# Changing a minibinder at the sheet face of a YwpF-like protein

The surface covered by this binder was mostly β-strand, with nonpolar side chains lying among charged and polar ones and loops at the margins. The target was a YwpF-like family protein from Bacillaceae, possibly a single domain of it, and the minibinder had 78 residues.

Target sequence: MKTFKLVALQFADKHDKPQPVTLLDGLIINKEDGENHWVLEALLDKEYEVMFQRLMMNKETFKVYATISKKSNDPATLSAVVTHITTIGNRISVLMDGLLTERRTNMSEIVLADLIEKGLSGPQLLTQFRLHLQDKKTTRPSAQ

Starting binder: SKRKKRRRRERLVRDLEKELERVFRRLSKAYGPDVTISVSVRFDGDGPTVNFNPDSDGVDDDVLQRFKVLAPALLRAL

Predicted structure:
Amino acid sequence: MKTFKLVALQFADKHDKPQPVTLLDGLIINKEDGENHWVLEALLDKEYEVMFQRLMMNKETFKVYATISKKSNDPATLSAVVTHITTIGNRISVLMDGLLTERRTNMSEIVLADLIEKGLSGPQLLTQFRLHLQDKKTTRPSAQ
Amino acid sequence: SKRKKRRRRERLVRDLEKELERVFRRLSKAYGPDVTISVSVRFDGDGPTVNFNPDSDGVDDDVLQRFKVLAPALLRAL
Repeated sequence: MKTFKLVALQFADKHDKPQPVTLLDGLIINKEDGENHWVLEALLDKEYEVMFQRLMMNKETFKVYATISKKSNDPATLSAVVTHITTIGNRISVLMDGLLTERRTNMSEIVLADLIEKGLSGPQLLTQFRLHLQDKKTTRPSAQ
Repeated sequence: SKRKKRRRRERLVRDLEKELERVFRRLSKAYGPDVTISVSVRFDGDGPTVNFNPDSDGVDDDVLQRFKVLAPALLRAL
């Protein structure tokens, strides 16, 4: 098994649009079992507790985009289920079992498809897509 | 043979102990200075049990709480 830093986590909504999670710290572990099973551990603000408790109680499978090791990396896509939640002061540690479905997810293509589906074209589409690309670059420590 | 199976299990246990020590080091790095840990995995009738011993009292309690949940979860998946 191999352990990596989980540097960003996003939920996929019904349209696969990434919804950010404010990740305080995290780990992602490849079980290396030949079945693409991973374990994710996410340290989050306690405000997330109700959402993740609901997912755990319902045994709900959900899609996540996980950025591994470096913020500049394309995220992996996993199908996840919450297996444990630990309260630690004003934070929670969320443990998830994940099945890897895509090793490298082109988030720019997903965002572009979403903007087109919303009816954006021409200057509006370009403006919103540029904002997405700017946002991706400013997550690097040296972007300033 | 029973000896071959035992030796494979012992190698698996040693590899798990090393990886769990690495997990601990990654957790502790988020909270302050690096702290070393000794991890032992004991296999008995109900499966593996994890014991661990941090080398100093400088370990953040949050690191210990996260590790206490994460380590058994990783072993149960095996």

All structures and outcomes here were computed, with each effect resting on a model's assessment of the interface and none on measurement.

At the start, binder helix 1 lay along the target's M1, T3 and L27. Helix 2 covered target I29, V39, L43, H84 and I88, and its R66 formed salt bridges with target D25 and E41. Each design was built from the best one so far, the reference, and compared with it.

## The two helices across the sheet

The L20->I, R66->L design was predicted to bind far worse. It gave no reliable pose. Binder L20 had only grazed target M1, whereas R66 had paired with target D25 and E41 and rested against L43 and I88. Leucine cannot balance those acids, a plausible cause, although the changes were not separated.

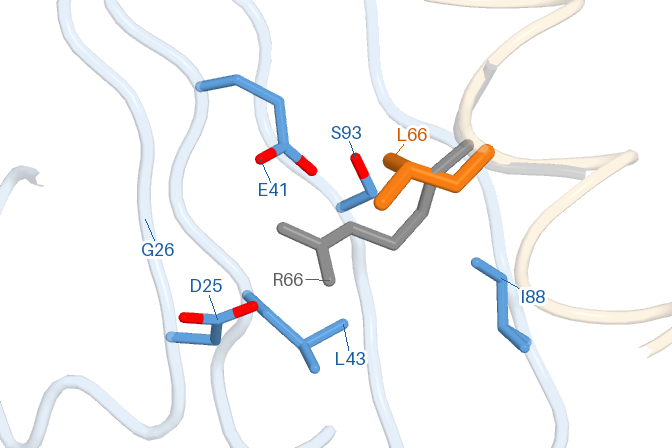
R66->L laid onto the earlier pose near target D25, E41, L43 and I88, with the old side chain gray, the new one orange and target residues blue. Only one of the repeated predictions is pictured each time, with dashes for its possible hydrogen bonds; the text goes by what most predictions agree on, which may be fewer bonds.

Here R26->Q with L70->I raised predicted binding. Binder Q26 kept contact with target L27 but gave up arginine's hydrogen bond to the T3 backbone. The β-branched I70 lay against target E41 instead of I29, while binder E19 reached target K2 and V69 reached L95. Better overall seating may explain the gain. This design became the reference.

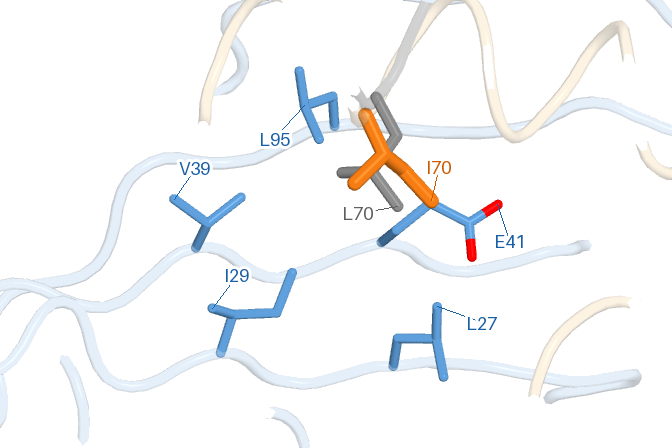
L70->I with target L27, I29, V39, E41 and L95.

Under L27->F and A30->M, the modelled interface became weaker. Binder F27 still met target L27, and M30 reached target L24, D25 and L43, where alanine had only brushed D25. However, binder D62 lost the salt bridge it made with target R91 in the reference. The extra bulk may have disturbed the fit.

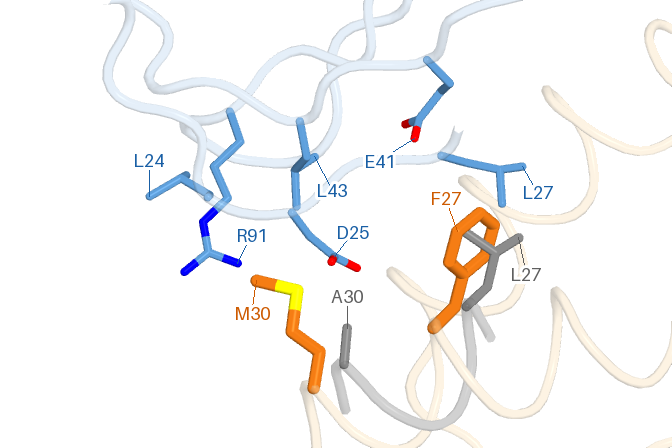
A30->M and L27->F with target L24, D25, L27 and L43.

## The target's N-terminal edge and its neighbors

In silico, E19->L with L74->Q lowered affinity sharply. No dependable pose emerged. Binder E19 had touched target M1 and K2 and hydrogen-bonded to T3, including its backbone, which a leucine side chain cannot do. Glutamine also put a polar group where binder L74 had covered target M1 and I29, so either change could have contributed.

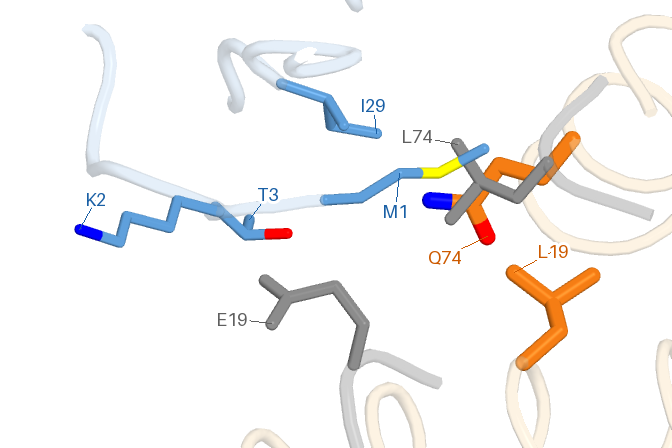
L74->Q and E19->L with target M1, K2, T3 and I29.

The complex bearing E19->M and D62->L was predicted to be far looser than the reference. Binder M19 touched only target M1, without the T3 hydrogen bonds. Binder L62 lay against target L43 and I88 but could not pair with R91, and R66 left I88. Greasy contact apparently did not replace the polar links.

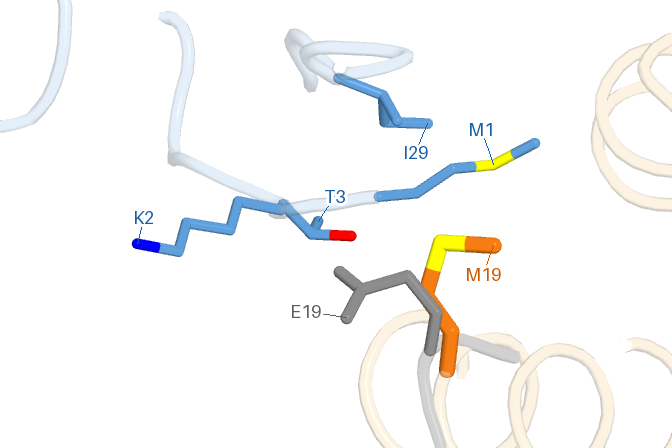
E19->M with target M1, K2, T3 and I29.

The E19->R, A73->K design was expected to bind far worse. Binder R19 retained only target M1, and its positive charge was probably a poor match near target K2. Binder K73 extended onto target H84 and L95, while V69 lost H84 and V23 lost T3.

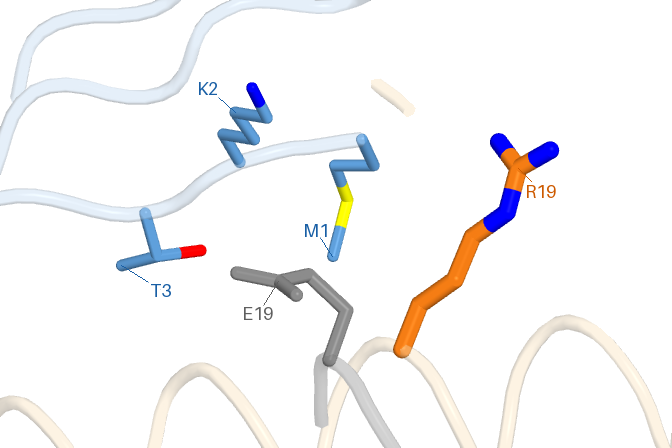
E19->R with target M1, K2 and T3.

Combining E19->M with R66->K greatly lowered predicted binding. The model could not place the binder with confidence. Lysine kept the charge of binder R66 but lacked the broad guanidinium group suited to bridging target D25 and E41. Since E19->M had already appeared in a large loss, lysine's own cost remained uncertain.

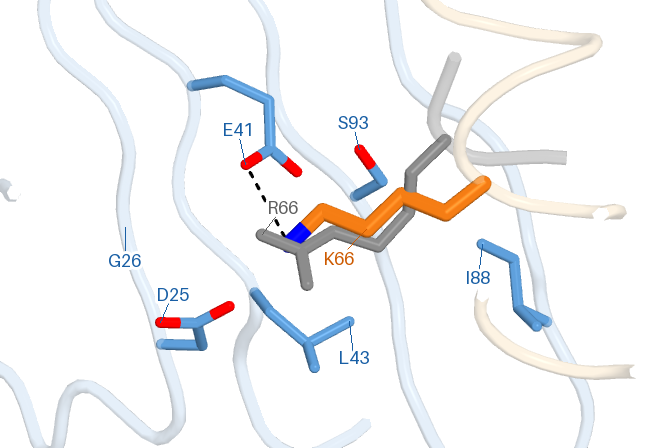
R66->K with target D25, E41, L43 and I88.

With E19->D and Y31->Q, the computed interface became stronger. The shorter binder D19 hydrogen-bonded to the backbone of target M1 in place of T3, and binder Q26 gained contact with target T3 and K5. Binder Y31 had only skimmed target L43 and R91, and Q31 made no lasting contact. An acid at position 19 seemed to suit this edge, though neither change could be credited alone. Both were carried into the new reference.

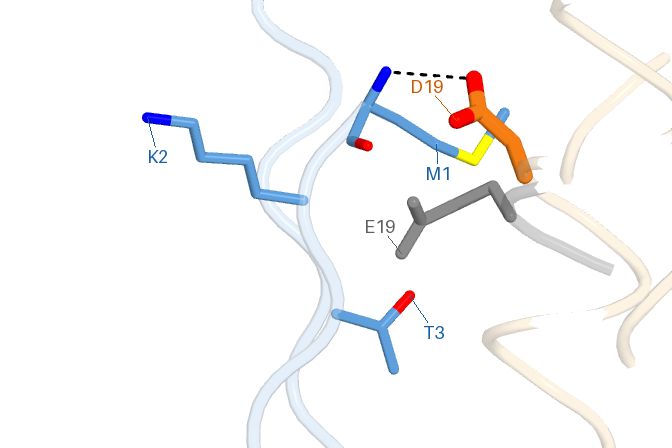
E19->D with target M1, K2 and T3.

## The middle of helix 1

In silico, Q26->G with L27->M cut affinity steeply. Binder Q26 had spread over target T3, F4, K5 and L27, and glycine held none of them. Binder M27 still touched target L27, but the bridge from binder D62 to target R91 disappeared. Glycine probably cost both surface coverage and helix stability.

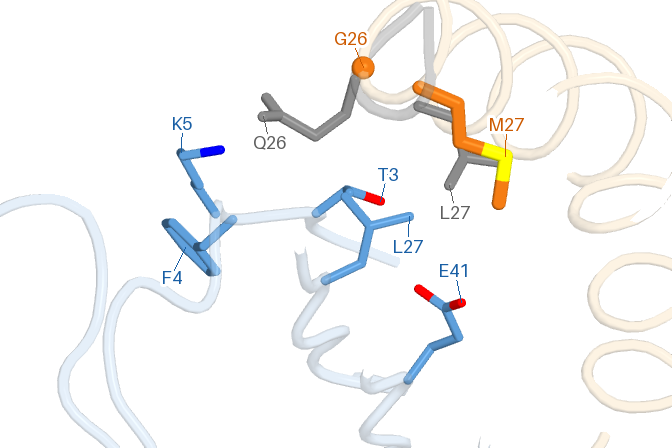
Q26->G and L27->M with target T3, F4, K5 and L27.

The complex with L27->F and V69->K was modelled as far looser. The binder shifted, with F27 meeting target D25 instead of L27, and K69 leaving target H84 to graze T86, T87 and I88. Binder D19 lost its hydrogen bond to target M1. Either larger side chain could have upset the seating.

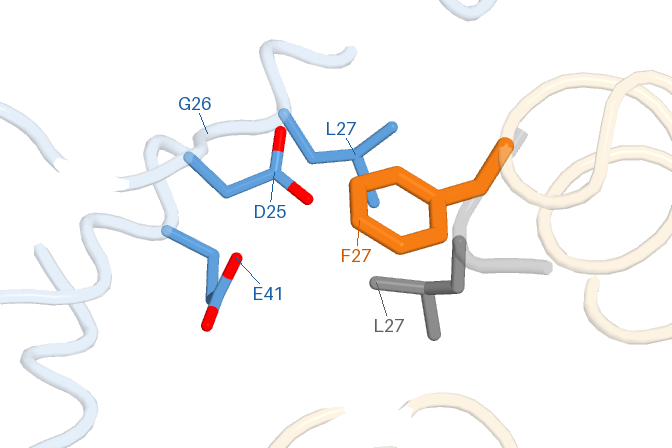
L27->F with target D25, G26, L27 and E41.

## Helix 2 near target H84

The A30->M, V69->K design was predicted to bind far worse. Neither alanine nor methionine at binder position 30 held a steady contact, while K69 traded target H84 for T86. The pose again moved, binder A73 took over H84, and helix 1 lost its hydrogen bond to target M1. The recurring shift suggested that lysine fitted badly in valine's place.

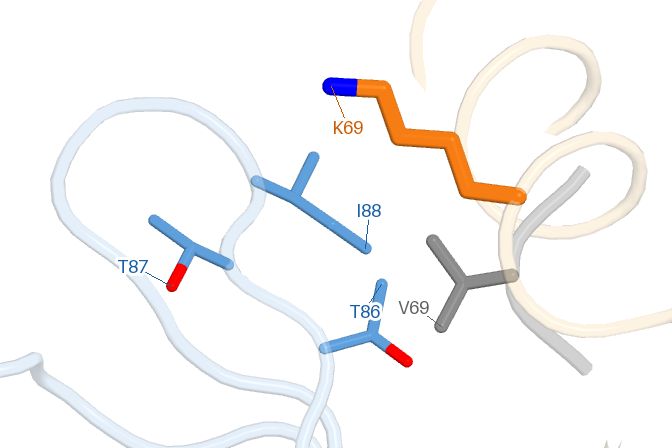
V69->K near target T86, T87 and I88, with the old binder laid onto the new pose.

Here V69->K with A77->T lowered predicted binding. Binder K69 again swapped target H84 for T86. In the binder's terminal loop, T77 touched target V39 and made a backbone hydrogen bond to K31, which alanine had merely brushed. That may have softened the loss, which was smaller than in the earlier K69 designs.

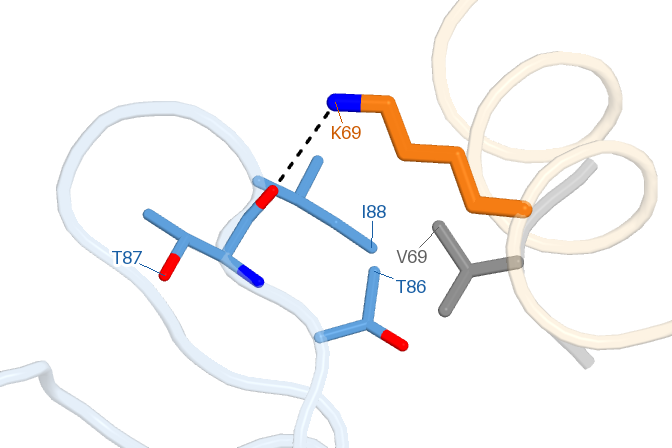
The old binder superposed on the new pose, showing V69->K with target T86, T87 and I88.

Under V69->K and R76->A, the modelled interface became much weaker. Binder position 76 had no stable contact before or after, pointing to K69 as the likelier cause. It hardly reached target T86, T87 and I88, and the displaced binder lost both the hydrogen bond to target M1 and the salt bridge to R91.

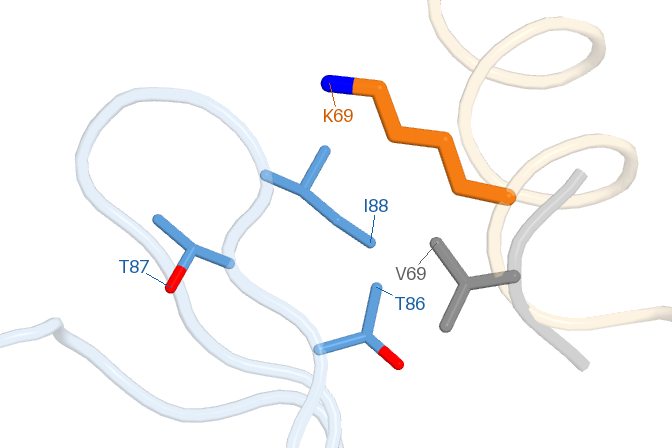
V69->K beside target T86, T87 and I88, with the old binder overlaid on the new pose.

## The binder's tail and the contacts across the sheet

In silico, L74->S with A77->F left affinity about the same. Binder S74 kept target M1 but lost I29 and V39, and F77 only grazed target K31. New contacts from binder I70 to target L27, A73 to L95 and the R76 backbone to K31 may have compensated. Leucine at 74 was thus not indispensable, and the reference stood.

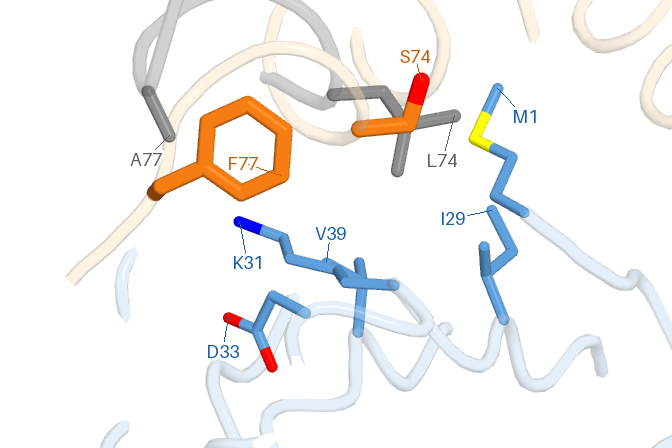
L74->S and A77->F with target M1, I29, K31 and V39.

The complex bearing Q26->H and A77->M was predicted to be about as tight as the reference. Binder H26 kept target T3, F4 and L27, losing K5 but hydrogen-bonding to the T3 backbone. Binder M77 lay against target K31 and H37. Histidine, polar and of similar reach, seemed able to stand in for glutamine, but neither change was kept.

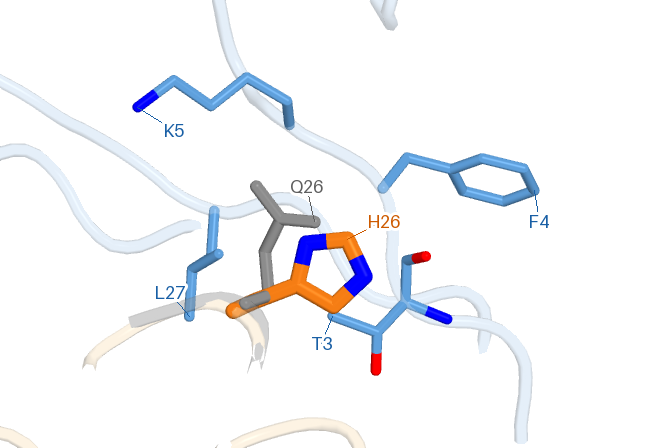
Q26->H with target T3, F4, K5 and L27.

The D62->E, V69->I design was expected to bind about equally. Binder E62 preserved the bridge to target R91 and reached L43 and I88, while R66 lost I88. Binder I69 held target H84 and added T86 and L95. Both changes conserved the original chemistry, perhaps why they were tolerated, but the reference stayed.

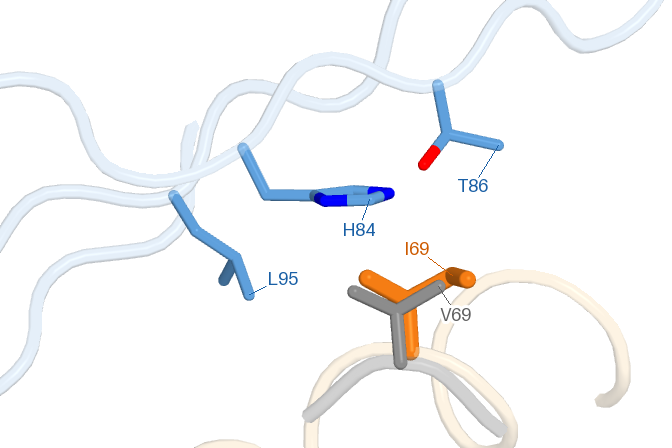
V69->I with target H84, T86 and L95.

Together, L16->I and V23->K lowered predicted binding drastically. No trustworthy pose remained. Binder L16 had scarcely met target M1, but V23 had nestled against target T3 and I29. A long, charged side chain in that largely nonpolar spot was the more plausible culprit.

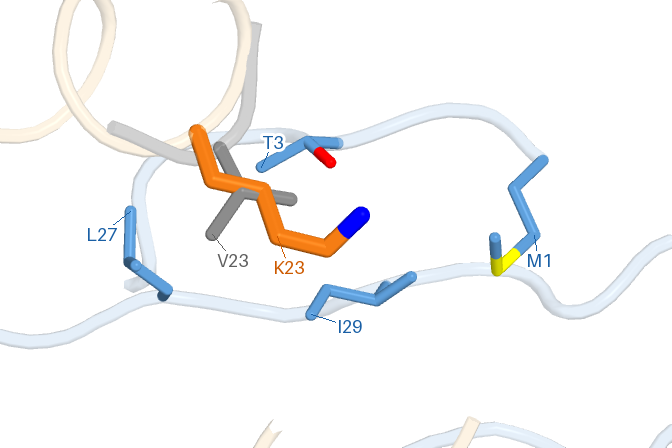
V23->K with target M1, T3, L27 and I29.

With L27->P and A77->M, the computed interface became weaker. Binder P27 lost target L27, and proline probably distorted helix 1. In the shifted pose, binder D19 moved from target M1 to T3. Binder M77 made a backbone hydrogen bond to target K31 and spread over V39, T83, L95, M96 and D97, without making up the loss.

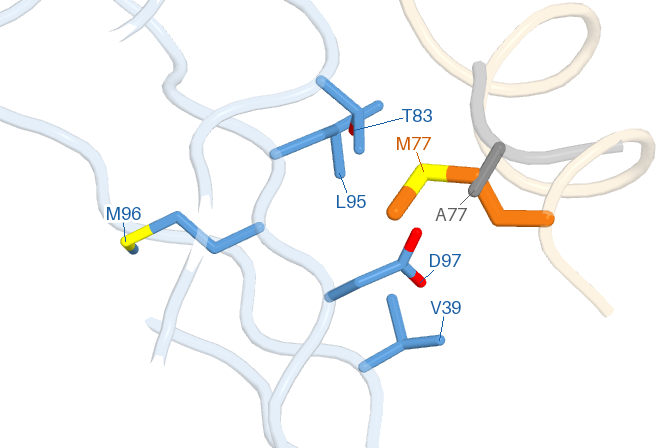
A77->M with target V39, T83, L95, M96 and D97, the old binder laid onto the new pose.

In silico, D62->Q with I70->V did not appreciably alter affinity. Binder Q62 replaced the salt bridge to target R91 with a hydrogen bond and touched L43 and I88, while V70 stayed against target E41. A neutral polar partner for R91 apparently sufficed here. The reference was retained.

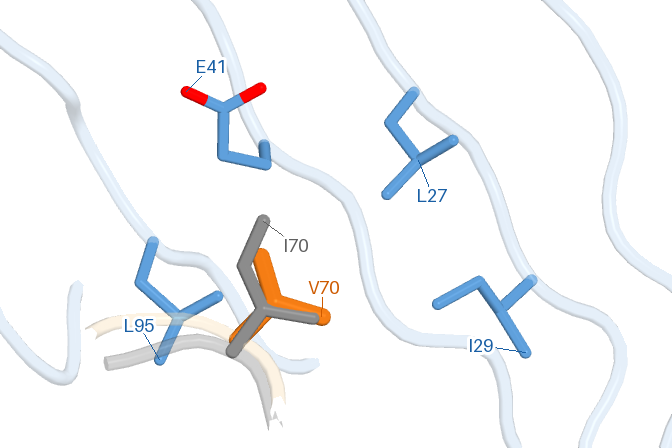
I70->V with target L27, I29, E41 and L95.

## The whole interface

The best design carried E19->D, R26->Q, Y31->Q and L70->I. It was predicted to bind far better than the starting binder, with a confidently modelled interface.

Final binder: SKRKKRRRRERLVRDLEKDLERVFRQLSKAQGPDVTISVSVRFDGDGPTVNFNPDSDGVDDDVLQRFKVIAPALLRAL

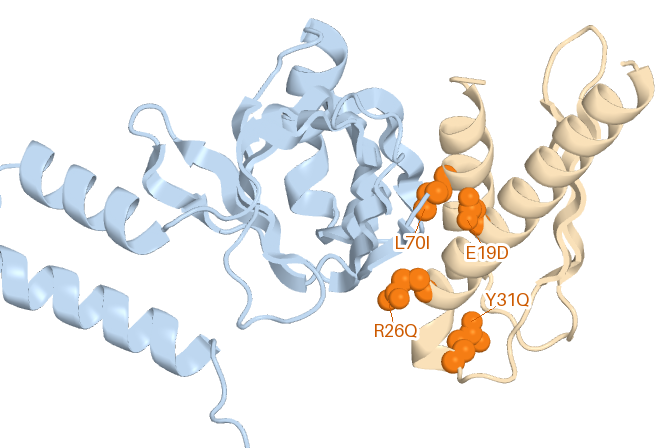
The final complex, target pale blue and binder pale orange, with side chains that differ from the start as orange spheres.

Because changes came in pairs, the preferences at single positions remained inferences. On binder helix 1, the predictions favored an acid at 19, aspartate in the best design, hydrogen-bonding to the target's N-terminal backbone. They also favored a compact nonpolar residue at 23 against target T3 and I29, glutamine or histidine at 26 along the target's first strand, and leucine at 27 against target L27.

On helix 2, they favored arginine at 66 for target D25 and E41, and an acid or amide at 62 for target R91. Valine or isoleucine suited both 69, over target H84, and 70, beside target E41. Binder positions 74 and 77 looked more forgiving.

The predictions argued against nonpolar or positive residues at binder position 19, lysine at 23 or 69, glycine at 26, and replacing L27 or R66. Added contacts did not improve predicted binding when they came at the expense of the polar links or the seating of the helices.